# Reshaping a nanobody against a bacterial cAMP-binding domain

The target was a bacterial cAMP-binding domain, of the kind found in CRP and in regulatory subunits of cAMP-dependent protein kinases. Its site comprised a helical surface of acidic and hydrophobic residues, the nearby N-terminus and an adjoining strand.

Target sequence: MNTFFLANTQLFRGIREDEIAELLLCLGAYERKFQKGDVVFRAGSPVDEFGLVASGSVNIVVNLYWGNSIIFGHVGKGEVFAENYAVIPGKELLCDVIACEDTHIIFLNVKHVLTTCRKGCTYHNRILQNMLRISAQKNLNMSSRMIHTASKSLRERLLSYFSEQALEHGSAHFTIPFNRQQLADYLAVNRSAMSKELSKMQAEGLITYRKNEFILKEVVHDE

Starting nanobody (VHH) sequence: EVQLVESGGGLVQAGDSLRLSCTASGRTSGANFFAWFRQAPGKEREFVSVISRKSGIADYADSVRGRFSISADSAKNTVYLQMNSLKPEDTAVYYCAVLDPRRLTGFRRPEGYDHWGQGTQVTVSS

Backbone model:
């Protein structure tokens, strides 16, 4: 576990690097390595621990009855997963957590997060504040996703998402945090259909794009 | 050069108490995280307890929680393990170890500990 790396994550924000080893003891932290395809957490199980990705990445996956799989989310370096299930006693995971590549994960005991190791531990309060902010941001992201996907065509989902991105960046020129597959998964659309639609929108003069960089263009229409 | 010396082991009866000491010197005298592990015959080393000398924060294996207490002398390079209500299952060689926080893989795993003492025998008869 690298204390400099941890100090730059949202979970440990505001905690000095030289204090992090003490806090890791308090939180019951330990590290494990996983290979691509390994199941980190299995759907239907409750968990007492949550994970922080130290390197690599994991997917949040729903397996359908007929053997198909749907990727609900992707968790990369510095991000946490399963924390919301861990804090609710007995709550069973709805999804598998599967390593996408060679991945190192730091596991943290939720009981240690929720209860102080020592009276008046200021680091403990900082962790709780950071957890609240992480949970709040995830809730806002899910609300945004619901806005983009609620009863909308593929093009409407893209326009809704791009409109939000422009607002957040304060610019019609922005970079998104998704590759094409990730964006398609986020909007719950087929990747090939989405790529075709992006090409059509560019040809119509609504946008220009390269990789994950987008520029929204004003459309001038006669009534 | 390893400079961890355990002492205080012995033969006791079930229900008795013992106090183990671990004294650090040389390269280990400035170390912060000290742990006790134990190894019964034919078994692998298992975690018993760990303490931060700086903060006094401690952790315990479930099998000893409530019975064992780890402490550090703030003026000395000595860590203690107070073992109360001893059981025959506690019979083992007890090892003191020091963790290198630069290679922290976890506090409960022997792989994270750079320096080990020679061990002290604790035998609990019924």

All structures and binding outcomes described here were computed, and none was measured. Numbering runs sequentially along each chain and follows no antibody scheme.

In the starting model, binder N32, S52 and S55 hydrogen-bonded to target E22. Binder F33, I57 and F107 gathered around target L25, while binder L104 lay against target M1 and L24. Each mutant was compared with the best design so far, called the working design.

## 1. Mutant P101F+G106D

P101F+G106D came out ahead in the prediction and became the working design. In CDR3, proline had only grazed target A21, whereas phenylalanine rested against target E17, D18 and A21. The aspartate hydrogen-bonded to the backbone of target E31, replacing glycine's faint contact with target M1. Either swap could have supplied the gain.

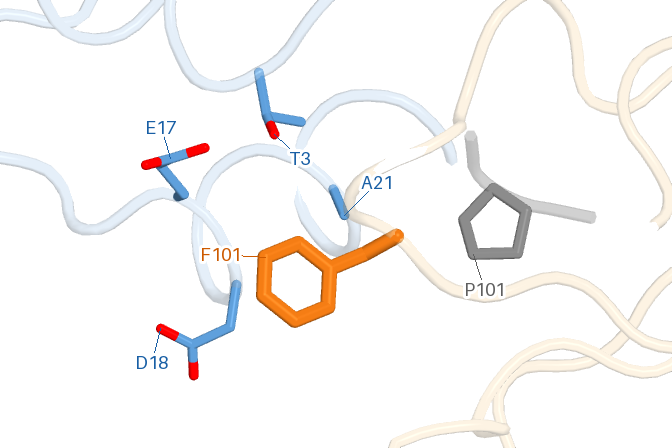
P101F is shown with the old side chain in gray, the new one in orange, and target T3, E17, D18 and A21 in blue. Here and below, any dashes link polar atoms that lie close in one sampled model; the description keeps to bonds found in a majority of the models.

## 2. Mutant F33S+T105W

F33S+T105W was far inferior by the score. No reliable pose emerged. Serine removed the CDR1 ring that had covered target A21, E22 and L25, and tryptophan added bulk where the CDR3 backbone had bonded to target M1. Lost packing and crowding were both plausible causes.

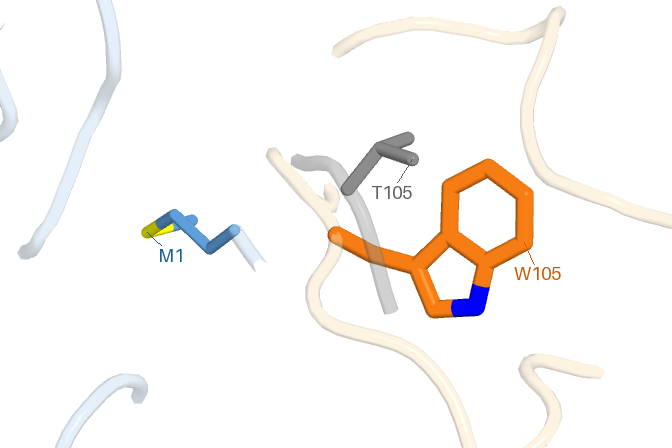
T105W is overlaid on the earlier pose beside target M1.

## 3. Mutant F33I

With F33I alone, the modelled interaction got much weaker. Phenylalanine had packed against target A21, E22 and L25, but isoleucine only brushed the latter two, and binder K54 lost its salt bridge to target D18. In these surroundings, the shorter, branched side chain apparently could not fill the ring's space.

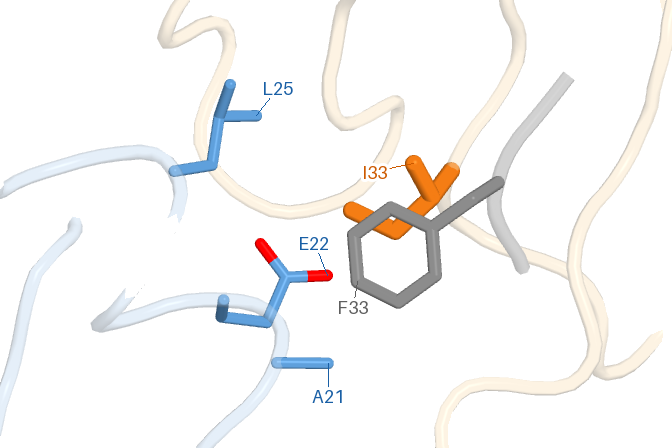
F33I appears with target A21, E22 and L25.

## 4. Mutant S52M+G56M

S52M+G56M fell far behind in the prediction. Binder S52 had hydrogen-bonded to target E22, while binder G56 had made no consistent contact. Methionine lacks serine's hydroxyl, and two long side chains may have crowded CDR2, but without a dependable pose this remained conjecture.

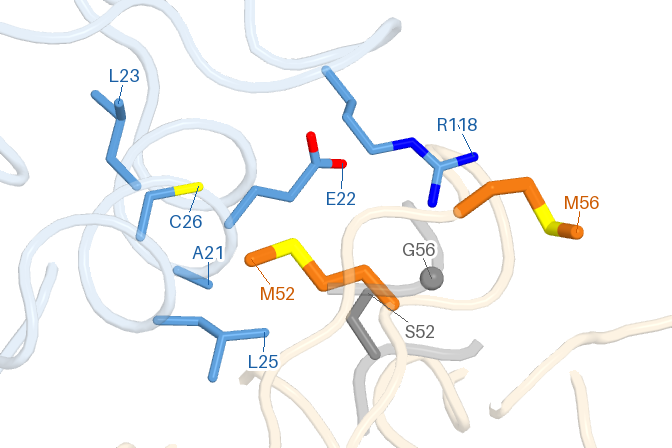
S52M+G56M is shown near target A21, E22, L25 and C26.

## 5. Mutant S52F+R102K+L104M+T105I

By the score, S52F+R102K+L104M+T105I was greatly inferior. Binder F52 replaced a hydrogen bond to target E22 with packing, probably a poor trade beside a carboxylate. In CDR3, M104 gave up leucine's contact with target A21, which binder I105 picked up, and binder K102 stayed marginal. No single swap could be blamed.

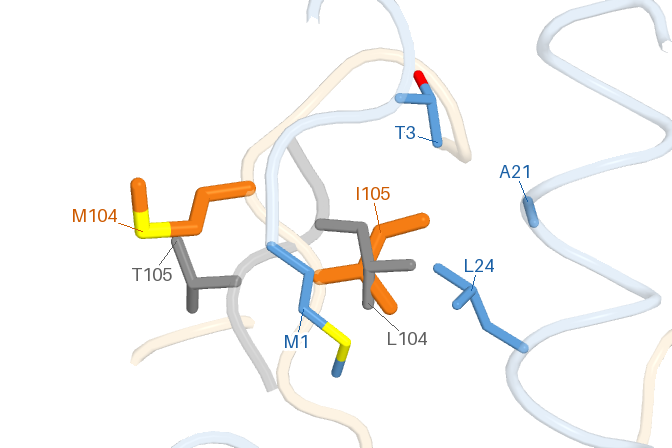
L104M+T105I is drawn with target M1, T3, A21 and L24.

## 6. Mutant F33I+S52G+I57V+L104W

The modelled interaction got stronger with F33I+S52G+I57V+L104W, and all four swaps were carried forward. Binder L104 had rested on target A21. Tryptophan kept that contact, spread across target M1, L24, A29, Y30, E31 and I106, and formed a backbone hydrogen bond with M1. Its broad ring seemed well suited to bridging helix and strand.

The other swaps trimmed contacts: binder G52 lost the hydrogen bond to target E22, V57 no longer reached target C117, and I33 left target L25. F33I had been very costly alone, so its partners presumably offset that cost or changed how it fitted.

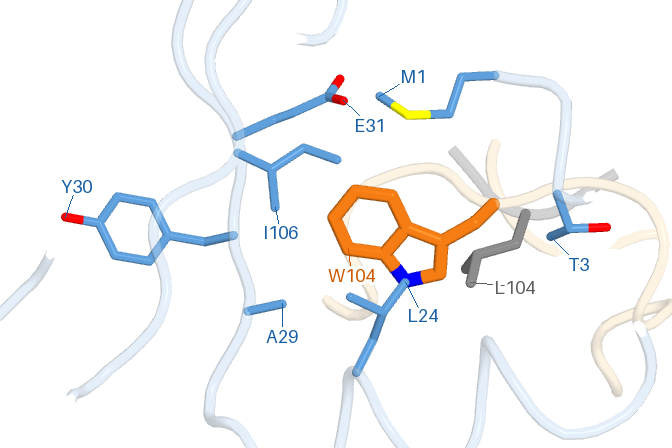
L104W is shown among target M1, L24, A29, Y30, E31 and I106.

## 7. Mutant N32D+R53Q+S55F+D106N

N32D+R53Q+S55F+D106N finished about level in the prediction and was not kept. Binder F55 exchanged serine's side-chain hydrogen bond to target E22 for added packing against target E19 and Y123. Binder N106 lost aspartate's contacts with target Y30 and E31, while positions 32 and 53 remained peripheral. Gains and losses may have cancelled.

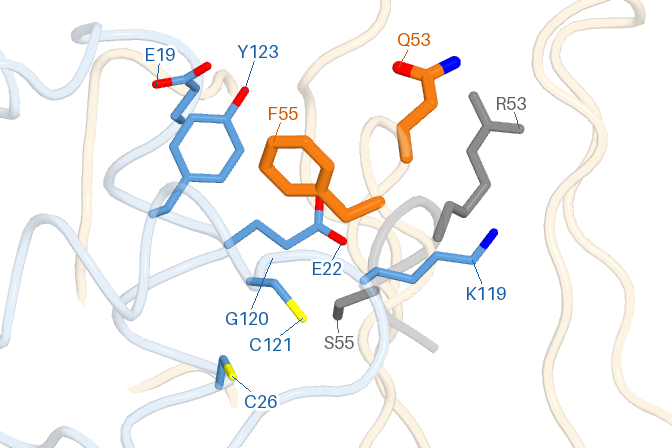
R53Q+S55F appears beside target E19, E22 and Y123.

## 8. Mutant K54Y

K54Y proved inferior by the score. Tyrosine preserved this CDR2 position's packing and backbone hydrogen bond with target E22, but lost lysine's salt bridge to target E19. Removing a positive charge beside this acidic stretch was a likely cause, although binder R109 also lost its salt bridge to target E31.

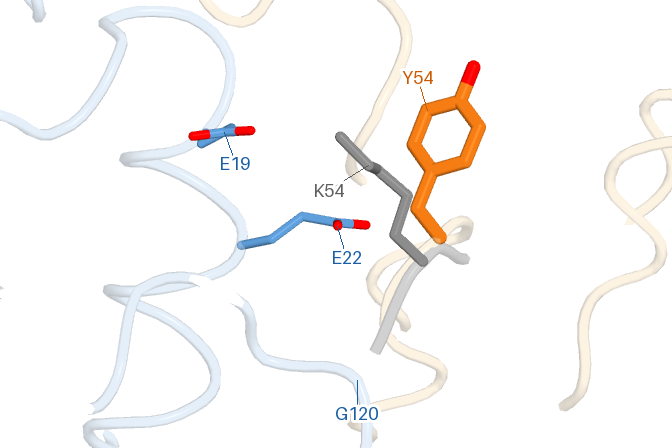
K54Y is drawn with target E19, E22 and G120.

## 9. Mutant L99F+W104K

L99F+W104K made the modelled interaction far weaker. In CDR3, lysine packed only against target N2, abandoning tryptophan's wide footprint, and position 99 lost its slight contact with target A21. A flexible, charged side chain probably suited the largely nonpolar patch poorly, though the two swaps were not separated.

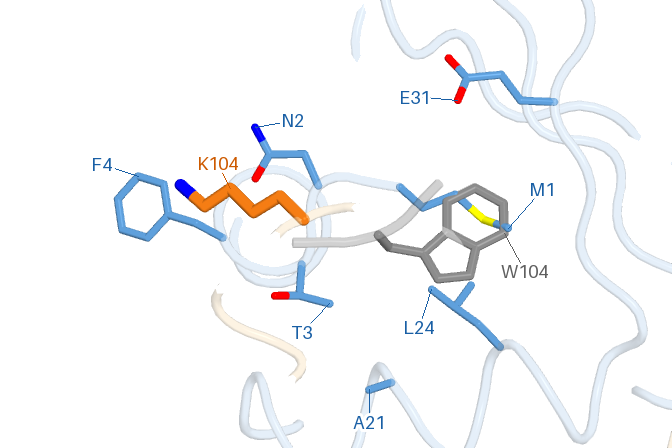
W104K is shown near target M1, N2, A21, L24 and E31.

## 10. Mutant R102E

R102E was superior by the score and joined the working design. Arginine at this CDR3 position had made backbone hydrogen bonds with target T3, whereas glutamate paired its backbone with that of target M1. Neighboring binder F101 also gained packing and a backbone hydrogen bond with M1. The loop may have settled better against the N-terminus, but the contacts did not explain why reversing the charge helped.

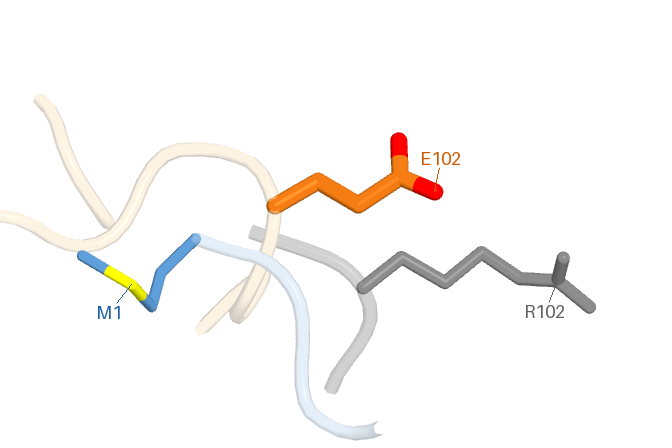
R102E appears beside target M1, with the old binder overlaid on the new pose.

## 11. Mutant S55E

S55E came out far behind in the prediction. Serine in CDR2 had hydrogen-bonded to target E22, and the mutant could not be placed with confidence. Phenylalanine had been tolerated here in mutant 7, so repulsion from target E19 and E22 seemed a likelier explanation than size alone.

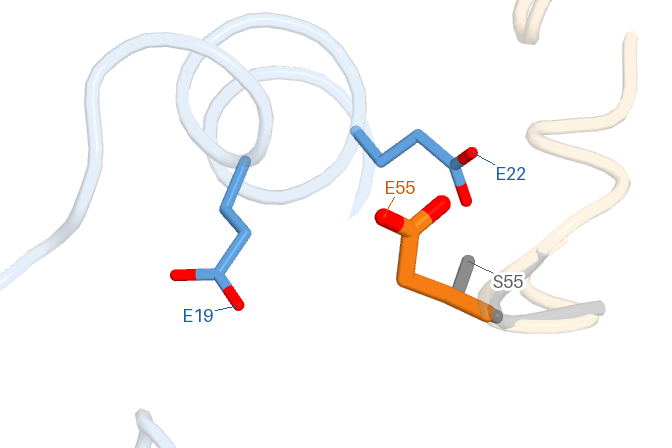
S55E is superimposed on the earlier pose near target E19 and E22.

## 12. Mutant I33L+G52R+G56L+R109D

The modelled interaction became much weaker with I33L+G52R+G56L+R109D. The mutant had no trustworthy pose. Both CDR2 glycines had lain close to target E22, where large replacements may not have fitted. The effects of altering binder I33, which had contacted target A21 and E22, and binder R109, near target R32, could not be distinguished.

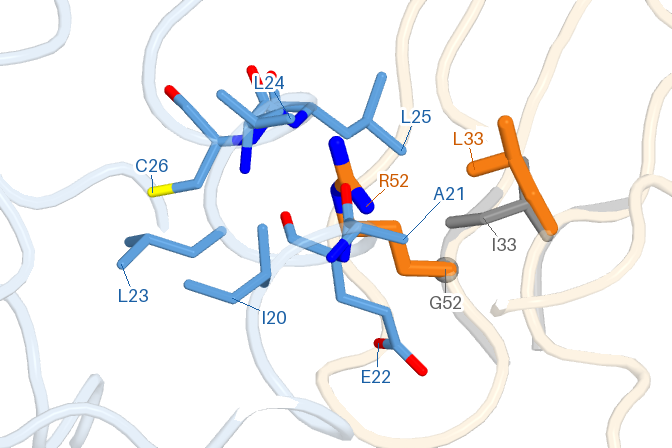
I33L+G52R is laid onto the earlier pose beside target A21, E22 and L25.

## 13. Mutant G52S+K54R+W104V+T105V

G52S+K54R+W104V+T105V was far inferior by the score. The pose shifted, with binder S52 hydrogen-bonding to target E22 and binder R54 forming a salt bridge to it. However, binder V104 merely grazed target M1, and binder V105 traded a backbone hydrogen bond with target E31 for packing against target L24. The new polar contacts apparently could not repay the losses in CDR3.

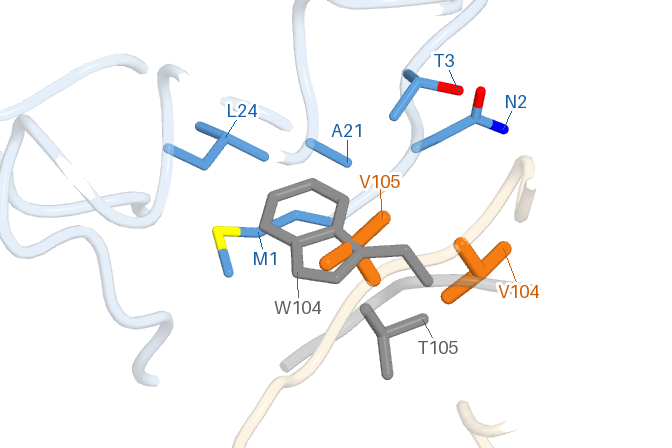
W104V+T105V is shown with target M1, A21 and L24, the old binder overlaid on the new pose.

## 14. Mutant W104V

W104V by itself ended far behind in the prediction. Valine contacted target M1, A21 and L24, but did not reach target A29, Y30 or I106 as tryptophan had. Binder F101 also lost its hold on target M1. This swap isolated the value of tryptophan and suggested that position 104 needed reach as well as hydrophobicity.

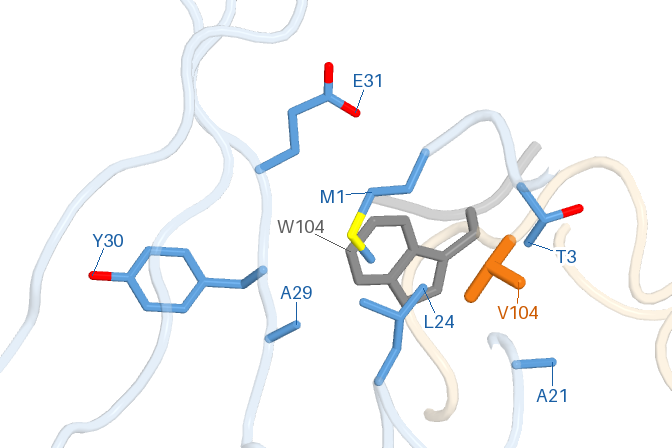
W104V appears among target M1, A21, L24, A29 and Y30.

## 15. Mutant I33W+D59L+E102W+R109Q

I33W+D59L+E102W+R109Q greatly weakened the modelled interaction. Binder I33 had sat against target A21 and E22, and binder E102 beside target M1, so either tryptophan might have caused crowding. Binder D59 and R109 had been more peripheral. With no credible pose, the cause stayed unresolved.

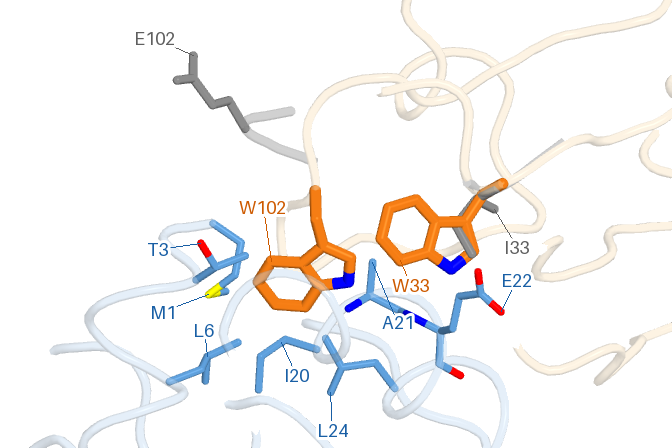
I33W+E102W is placed on the earlier pose near target M1, T3, A21 and E22.

## 16. Mutant K54R+S55R+V57I+D106F

K54R+S55R+V57I+D106F came out far behind in the prediction. In CDR2, R54 formed salt bridges with target D18 and E19, R55 with target E19, and I57 gained contact with target E22. Meanwhile, binder F106 lost aspartate's salt bridge to target R32, and binder F101 left target M1. These CDR3 losses may have outweighed the gains, though the contacts did not clearly explain so large a decline.

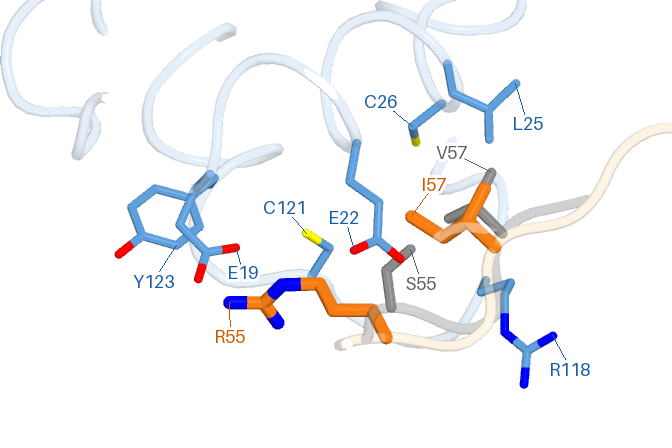
S55R+V57I is drawn with target E19, E22, L25, C26 and Y123.

## What the target wanted from a binder

Mutant 10 was the best design overall, far superior to the start by the score and with a confidently predicted interface. It carried F33I+S52G+I57V+P101F+R102E+L104W+G106D.

Final sequence: EVQLVESGGGLVQAGDSLRLSCTASGRTSGANIFAWFRQAPGKEREFVSVIGRKSGVADYADSVRGRFSISADSAKNTVYLQMNSLKPEDTAVYYCAVLDFERWTDFRRPEGYDHWGQGTQVTVSS

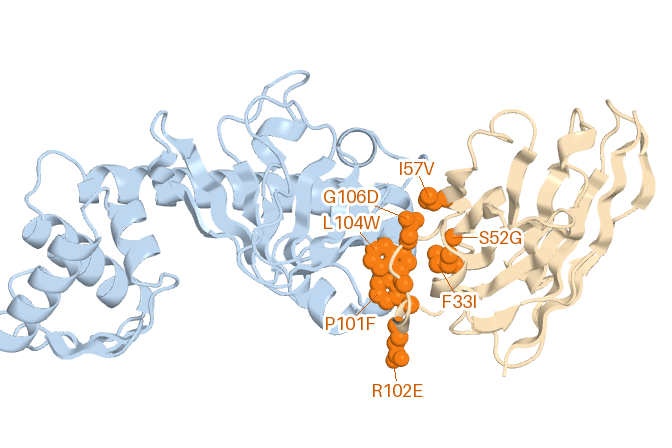
The final complex shows the target in pale blue and the binder in pale orange, with side chains that differ from the start as orange spheres.

The predictions favored large aromatic side chains in CDR3. The clearest case was binder W104, which spanned target M1, L24, A29, Y30 and I106. Binder F101 covered the target's N-terminus and helical surface, and the unvaried F107 lay against target L24 and L25. Glutamate was preferred to arginine at binder position 102, while binder T105 paired its backbone with target E31 and binder D106 formed a salt bridge with target R32.

Around target E22 and L25, the predictions favored a compact CDR2, with glycine at 52 and 56, lysine at 54, a hydrogen-bonding serine at 55 and an aliphatic residue at 57. Binder position 33 supplied hydrophobic packing, although isoleucine was acceptable only alongside other swaps.

Single swaps argued against shrinking binder W104, placing an acidic side chain at 55 or replacing K54 with tyrosine. Bulk at binder positions 52 and 56 also looked unfavorable, but that evidence came only from combined swaps. Extra salt bridges to the acidic helix did not improve predicted binding in mutants that also gave up CDR3 contacts.